# Side-chain swaps in a minibinder against an Idiomarina NTF2 fold protein

The target is the NTF2 fold immunity protein domain-containing protein from Idiomarina.

Target sequence: MGQETSHETQSKMHAALSFYYAIYREDDLDAAKHFASERLSQLIEHYGSVSAVQRYVLNRYFDRVEISIDPSSFKQYLNRDDEQRVTLVFDGSYDGEMVKDRRDIVLVKEKNLWRVDQILDPRYRP

Starting minibinder: NKPLSFASQALLRMVARYAEIVGKEAEARRVIREGERDPDNAYDIAFNFLEKYADRVAEKLRQQ

The two are predicted to dock like this:
């Protein structure tokens, strides 16, 4: 039943996607904070706008973006109690330019819900 | 019924994308219809498809 607790709200990938789309598609910091850890929520509140969060917390602007889950992250799903990391792939645009990005994010469990806690530095690029 | 969550919608779009990569468009259409008809379970329905094909998608992407 859709109003009750579901595995969707417990999953790391649900939290990660919901957090990022709140920022990049919905322009809704309150929604993003719902899927963020206490410390990430405080950081988001400090900056106070979606634009500032994109610049200083996420370090990536998008005007339009499609977010997908890197296939390697599904092995991590099988070890979900011990694994706190999800890899997201971003394909979009900013200011008329194609922008692609890839980020590892770390989730923590707070009050029995997975929440985004850290956005790690981008992978090495030559 | 009720609208799909943004996370469920995102996973269903990924179902279509994964299916294009591995040539499973017919199965993906069925999965997407099933998810849209069952919002409470749409996330899990989509997730199962993605997990099923993830290794094959990863292999195809390495060939790019």
């Amino acid at each position: 039943m859709g109003q009750e607790t579901s595995h969707e709200t417990q999953s790391k990938m649900h939290a990660a996607l919901s957090f990022y789309y709140a920022i990049y598609r919905e322009d809704d910091l309150d929604a993003a904070k719902h899927f963020a850890s206490e410390r990430l929520s405080q950081l988001i509140e400090h900056y106070g706008s979606v634009s500032a969060v994109q610049r200083y917390v996420l370090n990536r602007y998008f005007d339009r973006v499609e977010i997908s889950i890197d296939p390697s992250s599904f092995k991590q799903y099988l070890n979900r109690d011990d694994e706190q990391r999800v890899t997201l792939v971003f394909d979009g645009s900013y200011d008329g330019e194609m922008v692609k990005d890839r980020r590892d994010i770390v989730l923590v469990k707070e009050k029995n819900l997975w929440r985004v806690d850290q956005i790690l530095d981008p992978r090495y690029r030559p | 019924n009720k609208p799909l969550s943004f996370a469920s919608q995102a996973l269903l779009r990924m179902v279509a994308r994964y299916a294009e990569i591995v040539g499973k468009e017919a199965e993906a259409r069925r999965v997407i219809r099933e998810g849209e008809r069952d919002p409470d379970n749409a996330y899990d329905i989509a997730f199962n498809f993605l997990e099923k094909y993830a290794d094959r998608v990863a292999e195809k992407l390495r060939q790019q």

Every structure and every effect on binding described here is a computer prediction, with nothing measured.

## Binder helix 3 and the target helix around Gln10

Y43F, in binder helix 3, ranks far better than the starting design. Tyr43 lies against target Glu8 and hydrogen-bonds to Ser11. Without the hydroxyl the pose shifts, and Phe43 settles among target Gln10, Met13, His14 and Leu17. Binder Ser5 loses its hydrogen bond to target Glu8, while binder Asp44 gains one to target Gln10. A purely nonpolar ring probably suits the surface around Met13 and Leu17, where a buried hydroxyl would need a partner. This variant becomes the reference, the best design so far and the base for further swaps.

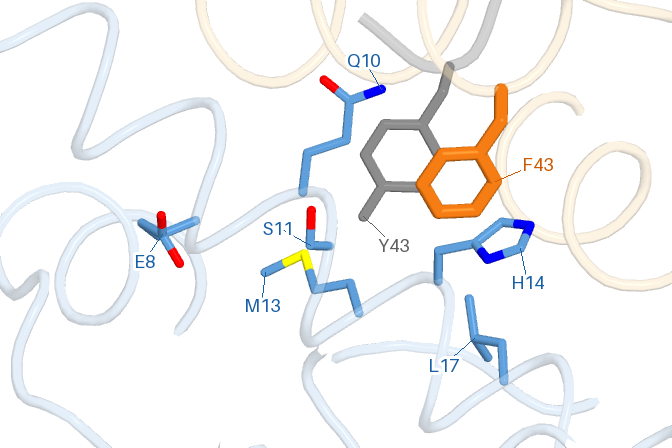
Y43F, with the old side chain in gray, the new one in orange, and target Glu8, Gln10, Ser11, Met13, His14 and Leu17 in blue. These views use one predicted model apiece and draw its polar contacts as dashes; the discussion ignores those that don't recur across predictions.

A7L/D44L/L61S is strongly disfavored by the calculation. In helix 1, Leu7 reaches target His14 as well as Leu17. In helix 3, Leu44 cannot keep the hydrogen bond to target Gln10, and Ser61 lets go of target Pro71 and Ser72. The binder shifts, and its Phe43 loses target Met13 and His14. Any of the swaps could be responsible.

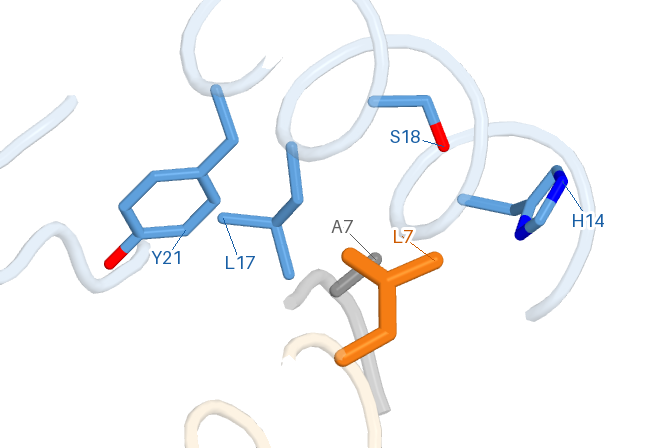
A7L beside target His14, Leu17, Ser18 and Tyr21.

With F47T alone, predicted binding is greatly reduced. Binder Phe47, a helical turn from Phe43, spans target Thr9, Gln10, Met13, Phe74 and Leu78, whereas threonine reaches only Gln10. The lost packing may matter in this background, and so may threonine's beta-branched shape, which is poorly suited to a helix.

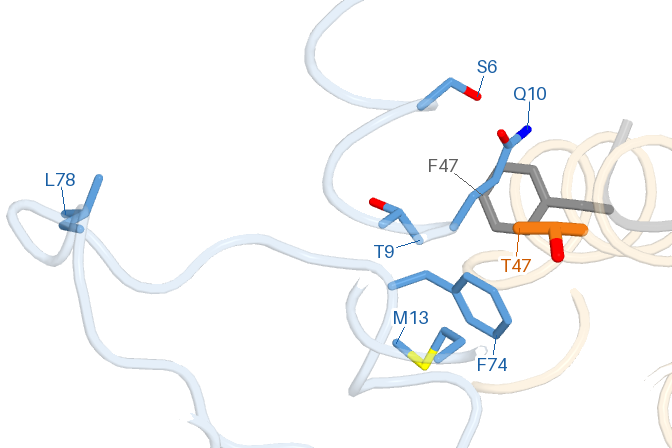
F47T among target Ser6, Thr9, Gln10, Met13, Phe74 and Leu78.

L11V/F43K ranks far worse than the reference. Valine at binder position 11 only grazes target Leu17, as leucine does. The larger change is at Lys43, which keeps target His14 but gives up Gln10, Met13 and Leu17. A flexible, charged chain is probably a poor substitute for the ring, although the valine may share the blame.

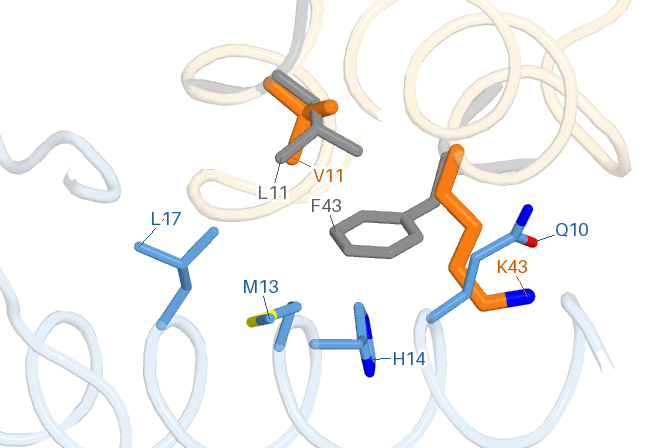
F43K and L11V with target Gln10, Met13, His14 and Leu17.

The calculation strongly disfavors F43Q/L61W. Gln43 retains just a glancing contact with target Gln10. Near the binder's C terminus, Trp61 lies on target Asp70, Pro71 and Val89, where leucine covers Pro71 and Ser72. The pose changes, and binder Phe47 and Leu50 both leave target Phe74. Packing at the edge apparently cannot make up for these losses in the middle.

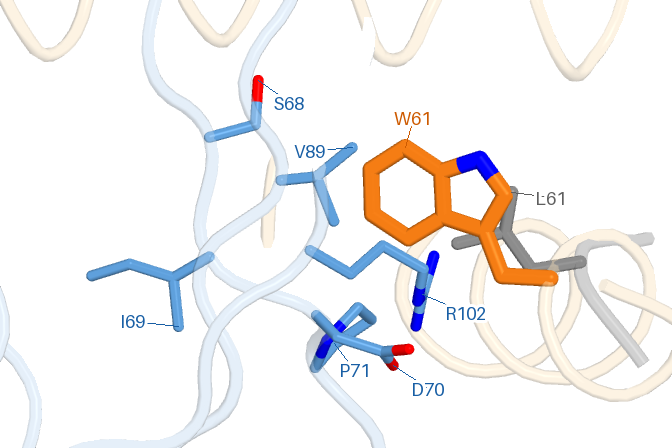
L61W, with the old binder laid onto the new pose, near target Asp70, Pro71 and Val89.

## The target's Tyr21 and Phe74 patches

F6S/L11M, both in helix 1, improves predicted binding and becomes the reference. Phe6 rests on target Tyr21, Arg25 and Glu26; serine keeps Tyr21 and hydrogen-bonds to Glu26. Met11 packs against target Leu17, which leucine hardly reaches, plausibly because methionine is longer and unbranched. Binder Arg13 and Val57 also pick up packing on target Glu66 and Pro71, respectively. The shares of the two swaps cannot be separated here.

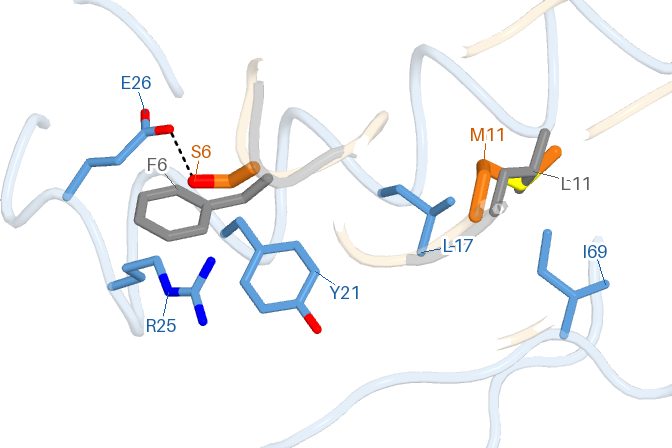
F6S and L11M with target Leu17, Tyr21, Arg25, Glu26 and Ile69.

D44P/A54Q/D55K, all in helix 3, ranks far worse. Pro44 only brushes target Gln10, and Gln54 meets target Pro71 where alanine sits on Phe74. Lys55 loses the salt bridge that aspartate makes with target Lys75. Binder Tyr18 and Phe47 also come off target Phe74. Proline may disturb the helix, glutamine may crowd a close approach, and the charge reversal may repel Lys75.

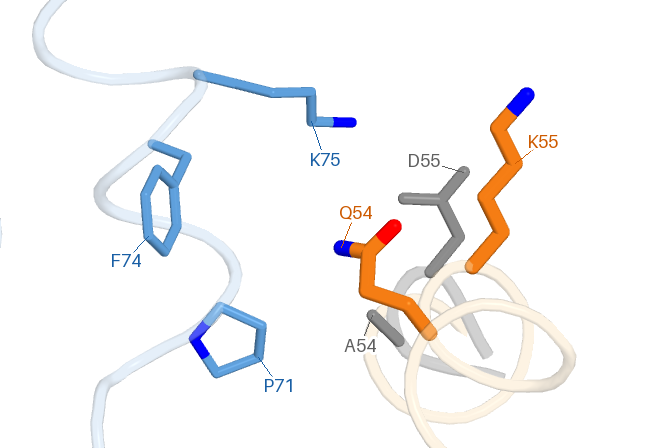
A54Q and D55K facing target Pro71, Phe74 and Lys75.

Predicted binding is reduced by S6V/Q9R/M11L. Val6 touches target Tyr21 and Glu26 but has no hydroxyl for the hydrogen bond. Arg9 finds no lasting partner, where glutamine skims target Arg25, and Leu11 draws back from target Leu17. Binder Arg17 gains a salt bridge to target Glu66, but the losses, which include the contact between binder Phe43 and target Leu17, seem to outweigh it.

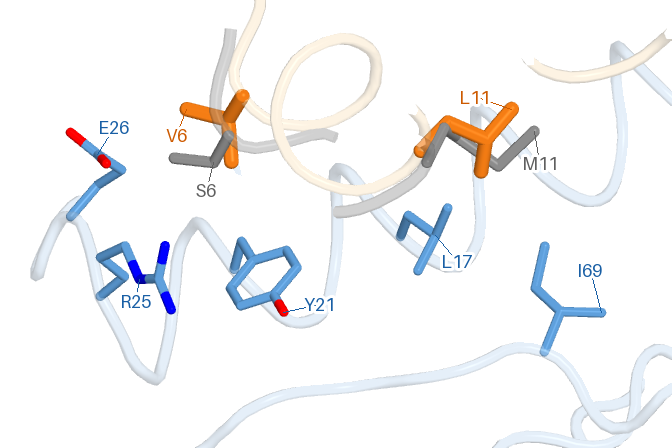
S6V and M11L near target Leu17, Tyr21, Arg25, Glu26 and Ile69.

S6T/A10L/M14I is disfavored by the calculation. Thr6 stays on target Tyr21 without bonding to Glu26. Further along helix 1, Leu10 keeps target Tyr21 and Ile14 keeps target Ser68 and Ile69, and both now reach target Leu17. Binder Phe43 loses that same leucine, so the new side chains may be competing with the ring for space.

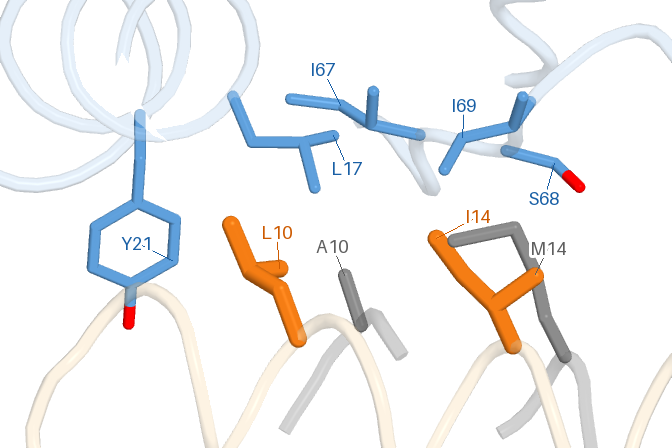
M14I and A10L against target Leu17, Tyr21, Ile67, Ser68 and Ile69.

S6F/Y18W/D44E ranks better and is carried forward as the reference. Phe6 returns to target Tyr21, Arg25 and Glu26, at the price of serine's hydrogen bond. Trp18 gives up tyrosine's hydrogen bond to the backbone of target Ile69, but covers Pro71 as well as Phe74. Glu44 lies on target Gln10 much as aspartate does. A broad indole should suit a proline and phenylalanine surface, though no variant isolates its contribution.

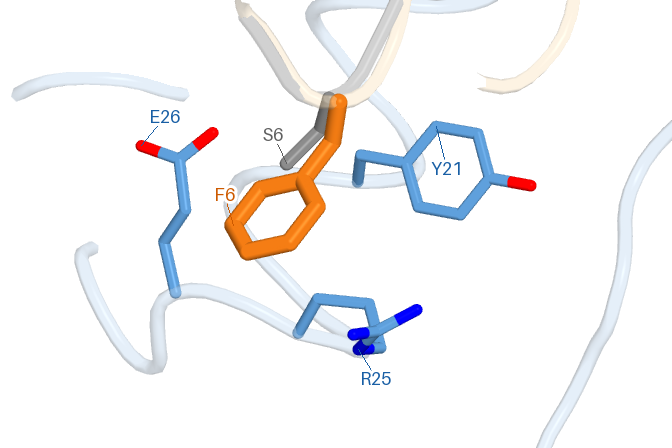
S6F beside target Tyr21, Arg25 and Glu26.

## The target strand at Ile69 and the surface around Met13

A7P/M14Q leaves predicted binding essentially unchanged, so the reference stays. Ala7 touches target Leu17, and proline adds Ser18 and Tyr21; its place near the start of helix 1 probably makes it tolerable. Gln14 keeps target Ser68 and replaces methionine's packing on Ile69 with a hydrogen bond to that residue's backbone, a reasonable use of an amide beside a strand.

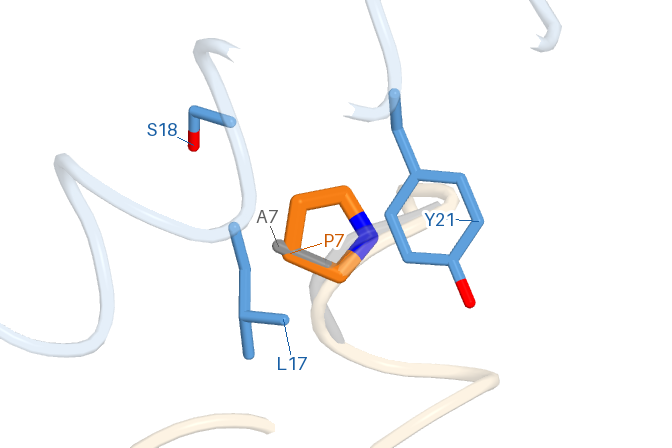
A7P next to target Leu17, Ser18 and Tyr21.

M14Q/E36R/F47A ranks about level with the reference and is not kept. Gln14 again bonds to the backbone of target Ile69, and position 36, in helix 2, has no stable contact before or after. Ala47 keeps target Gln10 but loses Ser6, Thr9, Met13 and Phe74, which makes the result surprising after F47T.

New polar links may compensate: binder Arg17 engages target Glu66 and Ser68, and binder Asn48 bonds to target Gln10, although that last bond also forms with Thr47. Alanine also suits a helix better than threonine, and the background now differs. Lost ring contacts alone cannot explain both results.

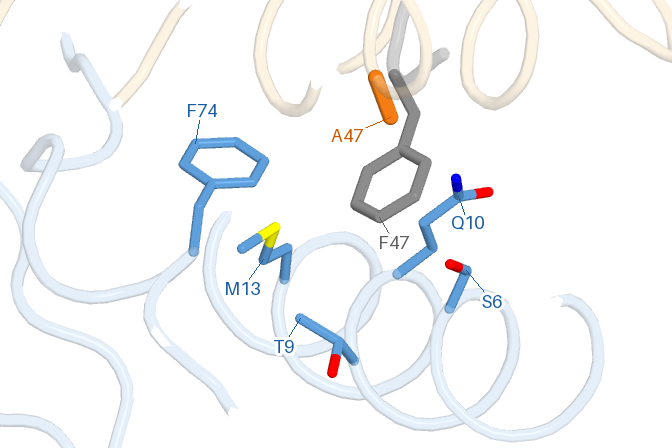
F47A among target Ser6, Thr9, Gln10, Met13 and Phe74.

For W18S/F43W/E44Y, predicted binding is sharply reduced. Ser18 loses target Phe74 and scarcely reaches Pro71. Trp43 still covers target Met13, His14 and Leu17 and hydrogen-bonds to Gln10, which Tyr44 also touches, as glutamate does. However, binder Ala7 and Met11 both lose target Leu17. The missing ring at 18 and an oversized ring at 43 are both plausible causes.

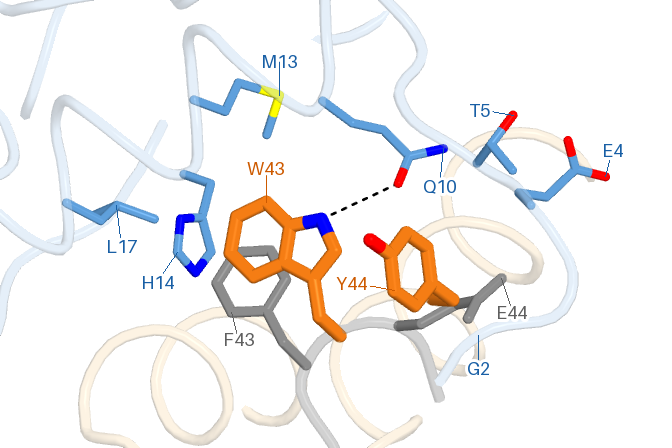
F43W and E44Y with target residues including Gln10, Met13, His14 and Leu17.

F43V on its own ranks far worse. Valine keeps target His14 but falls short of Gln10, Met13 and Leu17, and the other contacts stay as they are. This is the cleanest evidence that being hydrophobic is not enough at binder position 43: the site appears to need the reach and flat face of the phenyl ring.

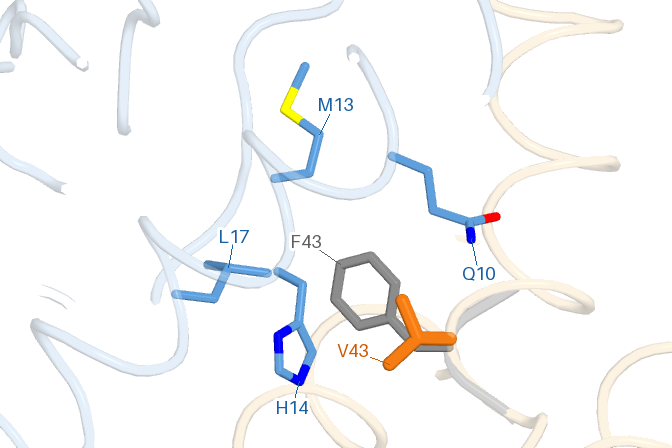
F43V facing target Gln10, Met13, His14 and Leu17.

## Binder helix 3 beside target Lys75

L50Y/D55S reduces predicted binding. Tyr50 adds target Met13 to leucine's contact with Phe74, and Ser55 hydrogen-bonds to target Lys75, which Asp55 only skims in this reference. Meanwhile binder Trp18, Phe47 and Glu51 all lose target Phe74. The bulkier tyrosine may be displacing its neighbors from that ring, though it is not tested alone.

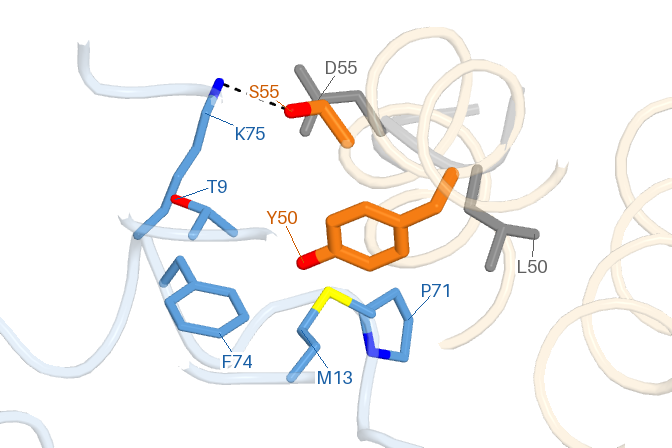
L50Y and D55S near target Thr9, Met13, Pro71, Phe74 and Lys75.

The calculation neither favors nor disfavors D55W to any clear degree, and Asp55 stays. Tryptophan lies along target Lys75, turning a marginal contact into real packing. Covering a flexible loop lysine at the rim of the interface is apparently worth little.

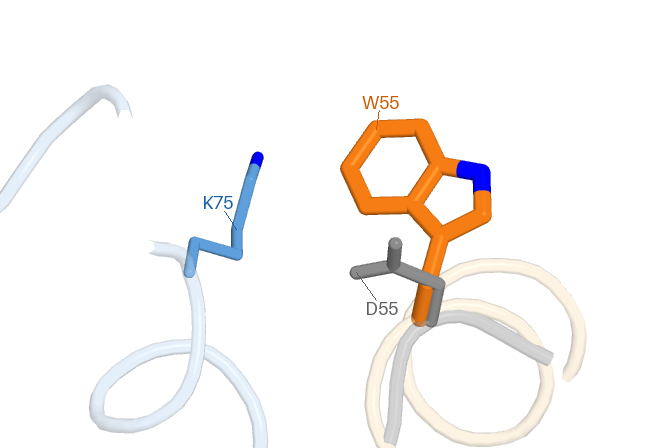
D55W alongside target Lys75.

## Binder helix 1 against target Leu17 and Tyr21

A10V ranks worse than the reference. Ala10 sits on target Tyr21, while valine meets Leu17 instead. Binder Phe6 loses target Arg25 and Glu26, and binder Arg13 loses its hydrogen bond to target Tyr21. The helices probably approach so closely here that a branched side chain disturbs the fit around it, despite a new salt bridge from binder Arg17 to target Glu66.

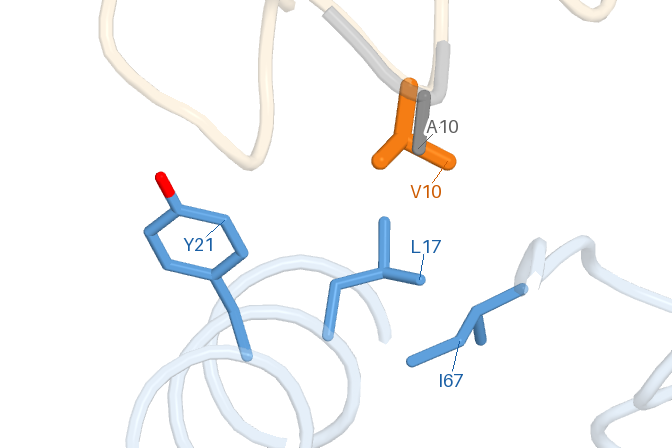
A10V with target Leu17, Tyr21 and Ile67.

A7D/M11W/E51L is heavily disfavored by the calculation. Asp7 leaves target Leu17 for His14 and a hydrogen bond to Ser18, placing a charge beside a nonpolar patch. Trp11 covers target Met13 as well as Leu17, while binder Phe43 loses that leucine. In helix 3, Leu51 keeps target Phe74 but cannot make glutamate's hydrogen bond to target Ser6. Charge burial, crowding and the lost bond could each contribute.

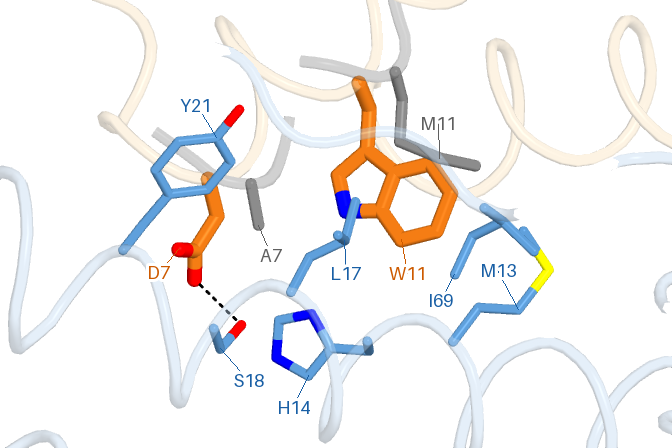
M11W and A7D near target Met13, His14, Leu17, Ser18, Tyr21 and Ile69.

With A7L/A10L/D55Y, predicted binding is greatly reduced. Leu7 spreads from target Leu17 onto His14, Ser18 and Tyr21, Leu10 adds target Leu17 and Glu66, and Tyr55 lies on target Lys75. Yet binder Phe6, Met11 and Arg13 lose their contacts with target Glu26, Leu17 and Tyr21, respectively. Since tryptophan is tolerated at 55, the leucines are the likelier cause, perhaps by wedging helix 1 away from the target.

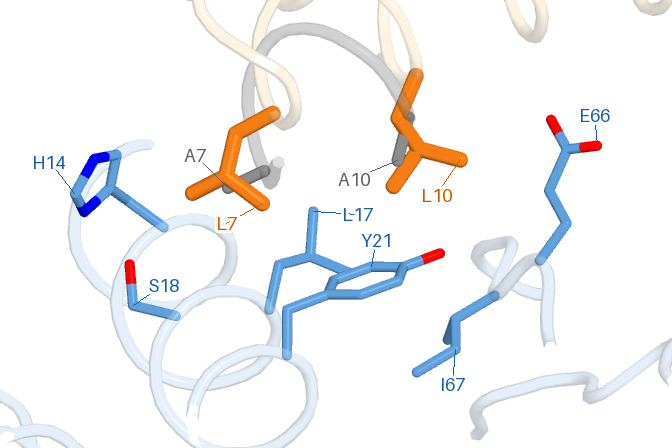
A7L and A10L against target His14, Leu17, Ser18, Tyr21, Glu66 and Ile67.

## What the target wants from a binder

The best design overall is the reference set by S6F/Y18W/D44E. It differs from the start by L11M/Y18W/Y43F/D44E, ranks far better than it, and has a confidently predicted interface.

Final minibinder: NKPLSFASQAMLRMVARWAEIVGKEAEARRVIREGERDPDNAFEIAFNFLEKYADRVAEKLRQQ

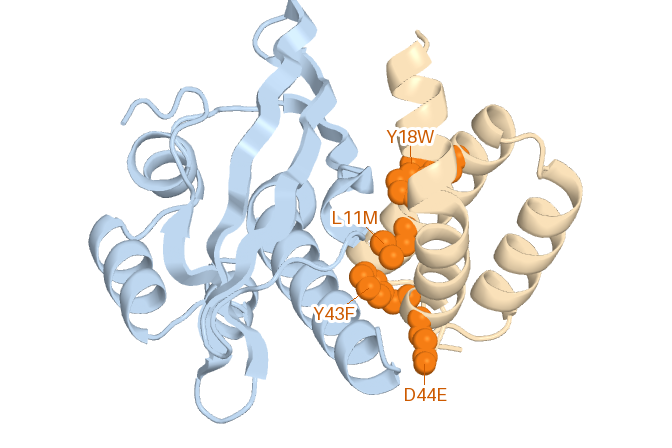
The whole final complex, with the target in pale blue, the binder in pale orange and the side chains that differ from the start as orange spheres.

Above all, the predictions favor phenylalanine at binder position 43, set against target Gln10, Met13, His14 and Leu17. Tyrosine and valine rank far worse in direct comparisons, and lysine, glutamine and tryptophan appear only in strongly disfavored combinations.

Around target Phe74 and Pro71, the favored arrangement is a nonpolar cluster of binder Trp18, Phe47, Leu50 and Ala54. Position 47 has some latitude, since alanine is tolerated in one combination although threonine is strongly disfavored. In helix 1, the predictions favor Met11 reaching target Leu17, but like Trp18 and Glu44 it is supported only as part of a group of swaps.

Binder positions 7 and 10 do best when compact, with alanine at both or possibly proline at 7. There is more freedom elsewhere: phenylalanine and serine at 6 each appear in an improved variant, and glutamine at 14 and tryptophan at 55 occur with little predicted change.

The predictions argue against extra bulk at binder position 10 and, less directly, against leucine or aspartate at 7, tyrosine at 50 and proline at 44. When a larger side chain gains contacts, check its neighbors, because in this series such variants tend to rank worse when other binder residues lose their hold on target Leu17 or Phe74.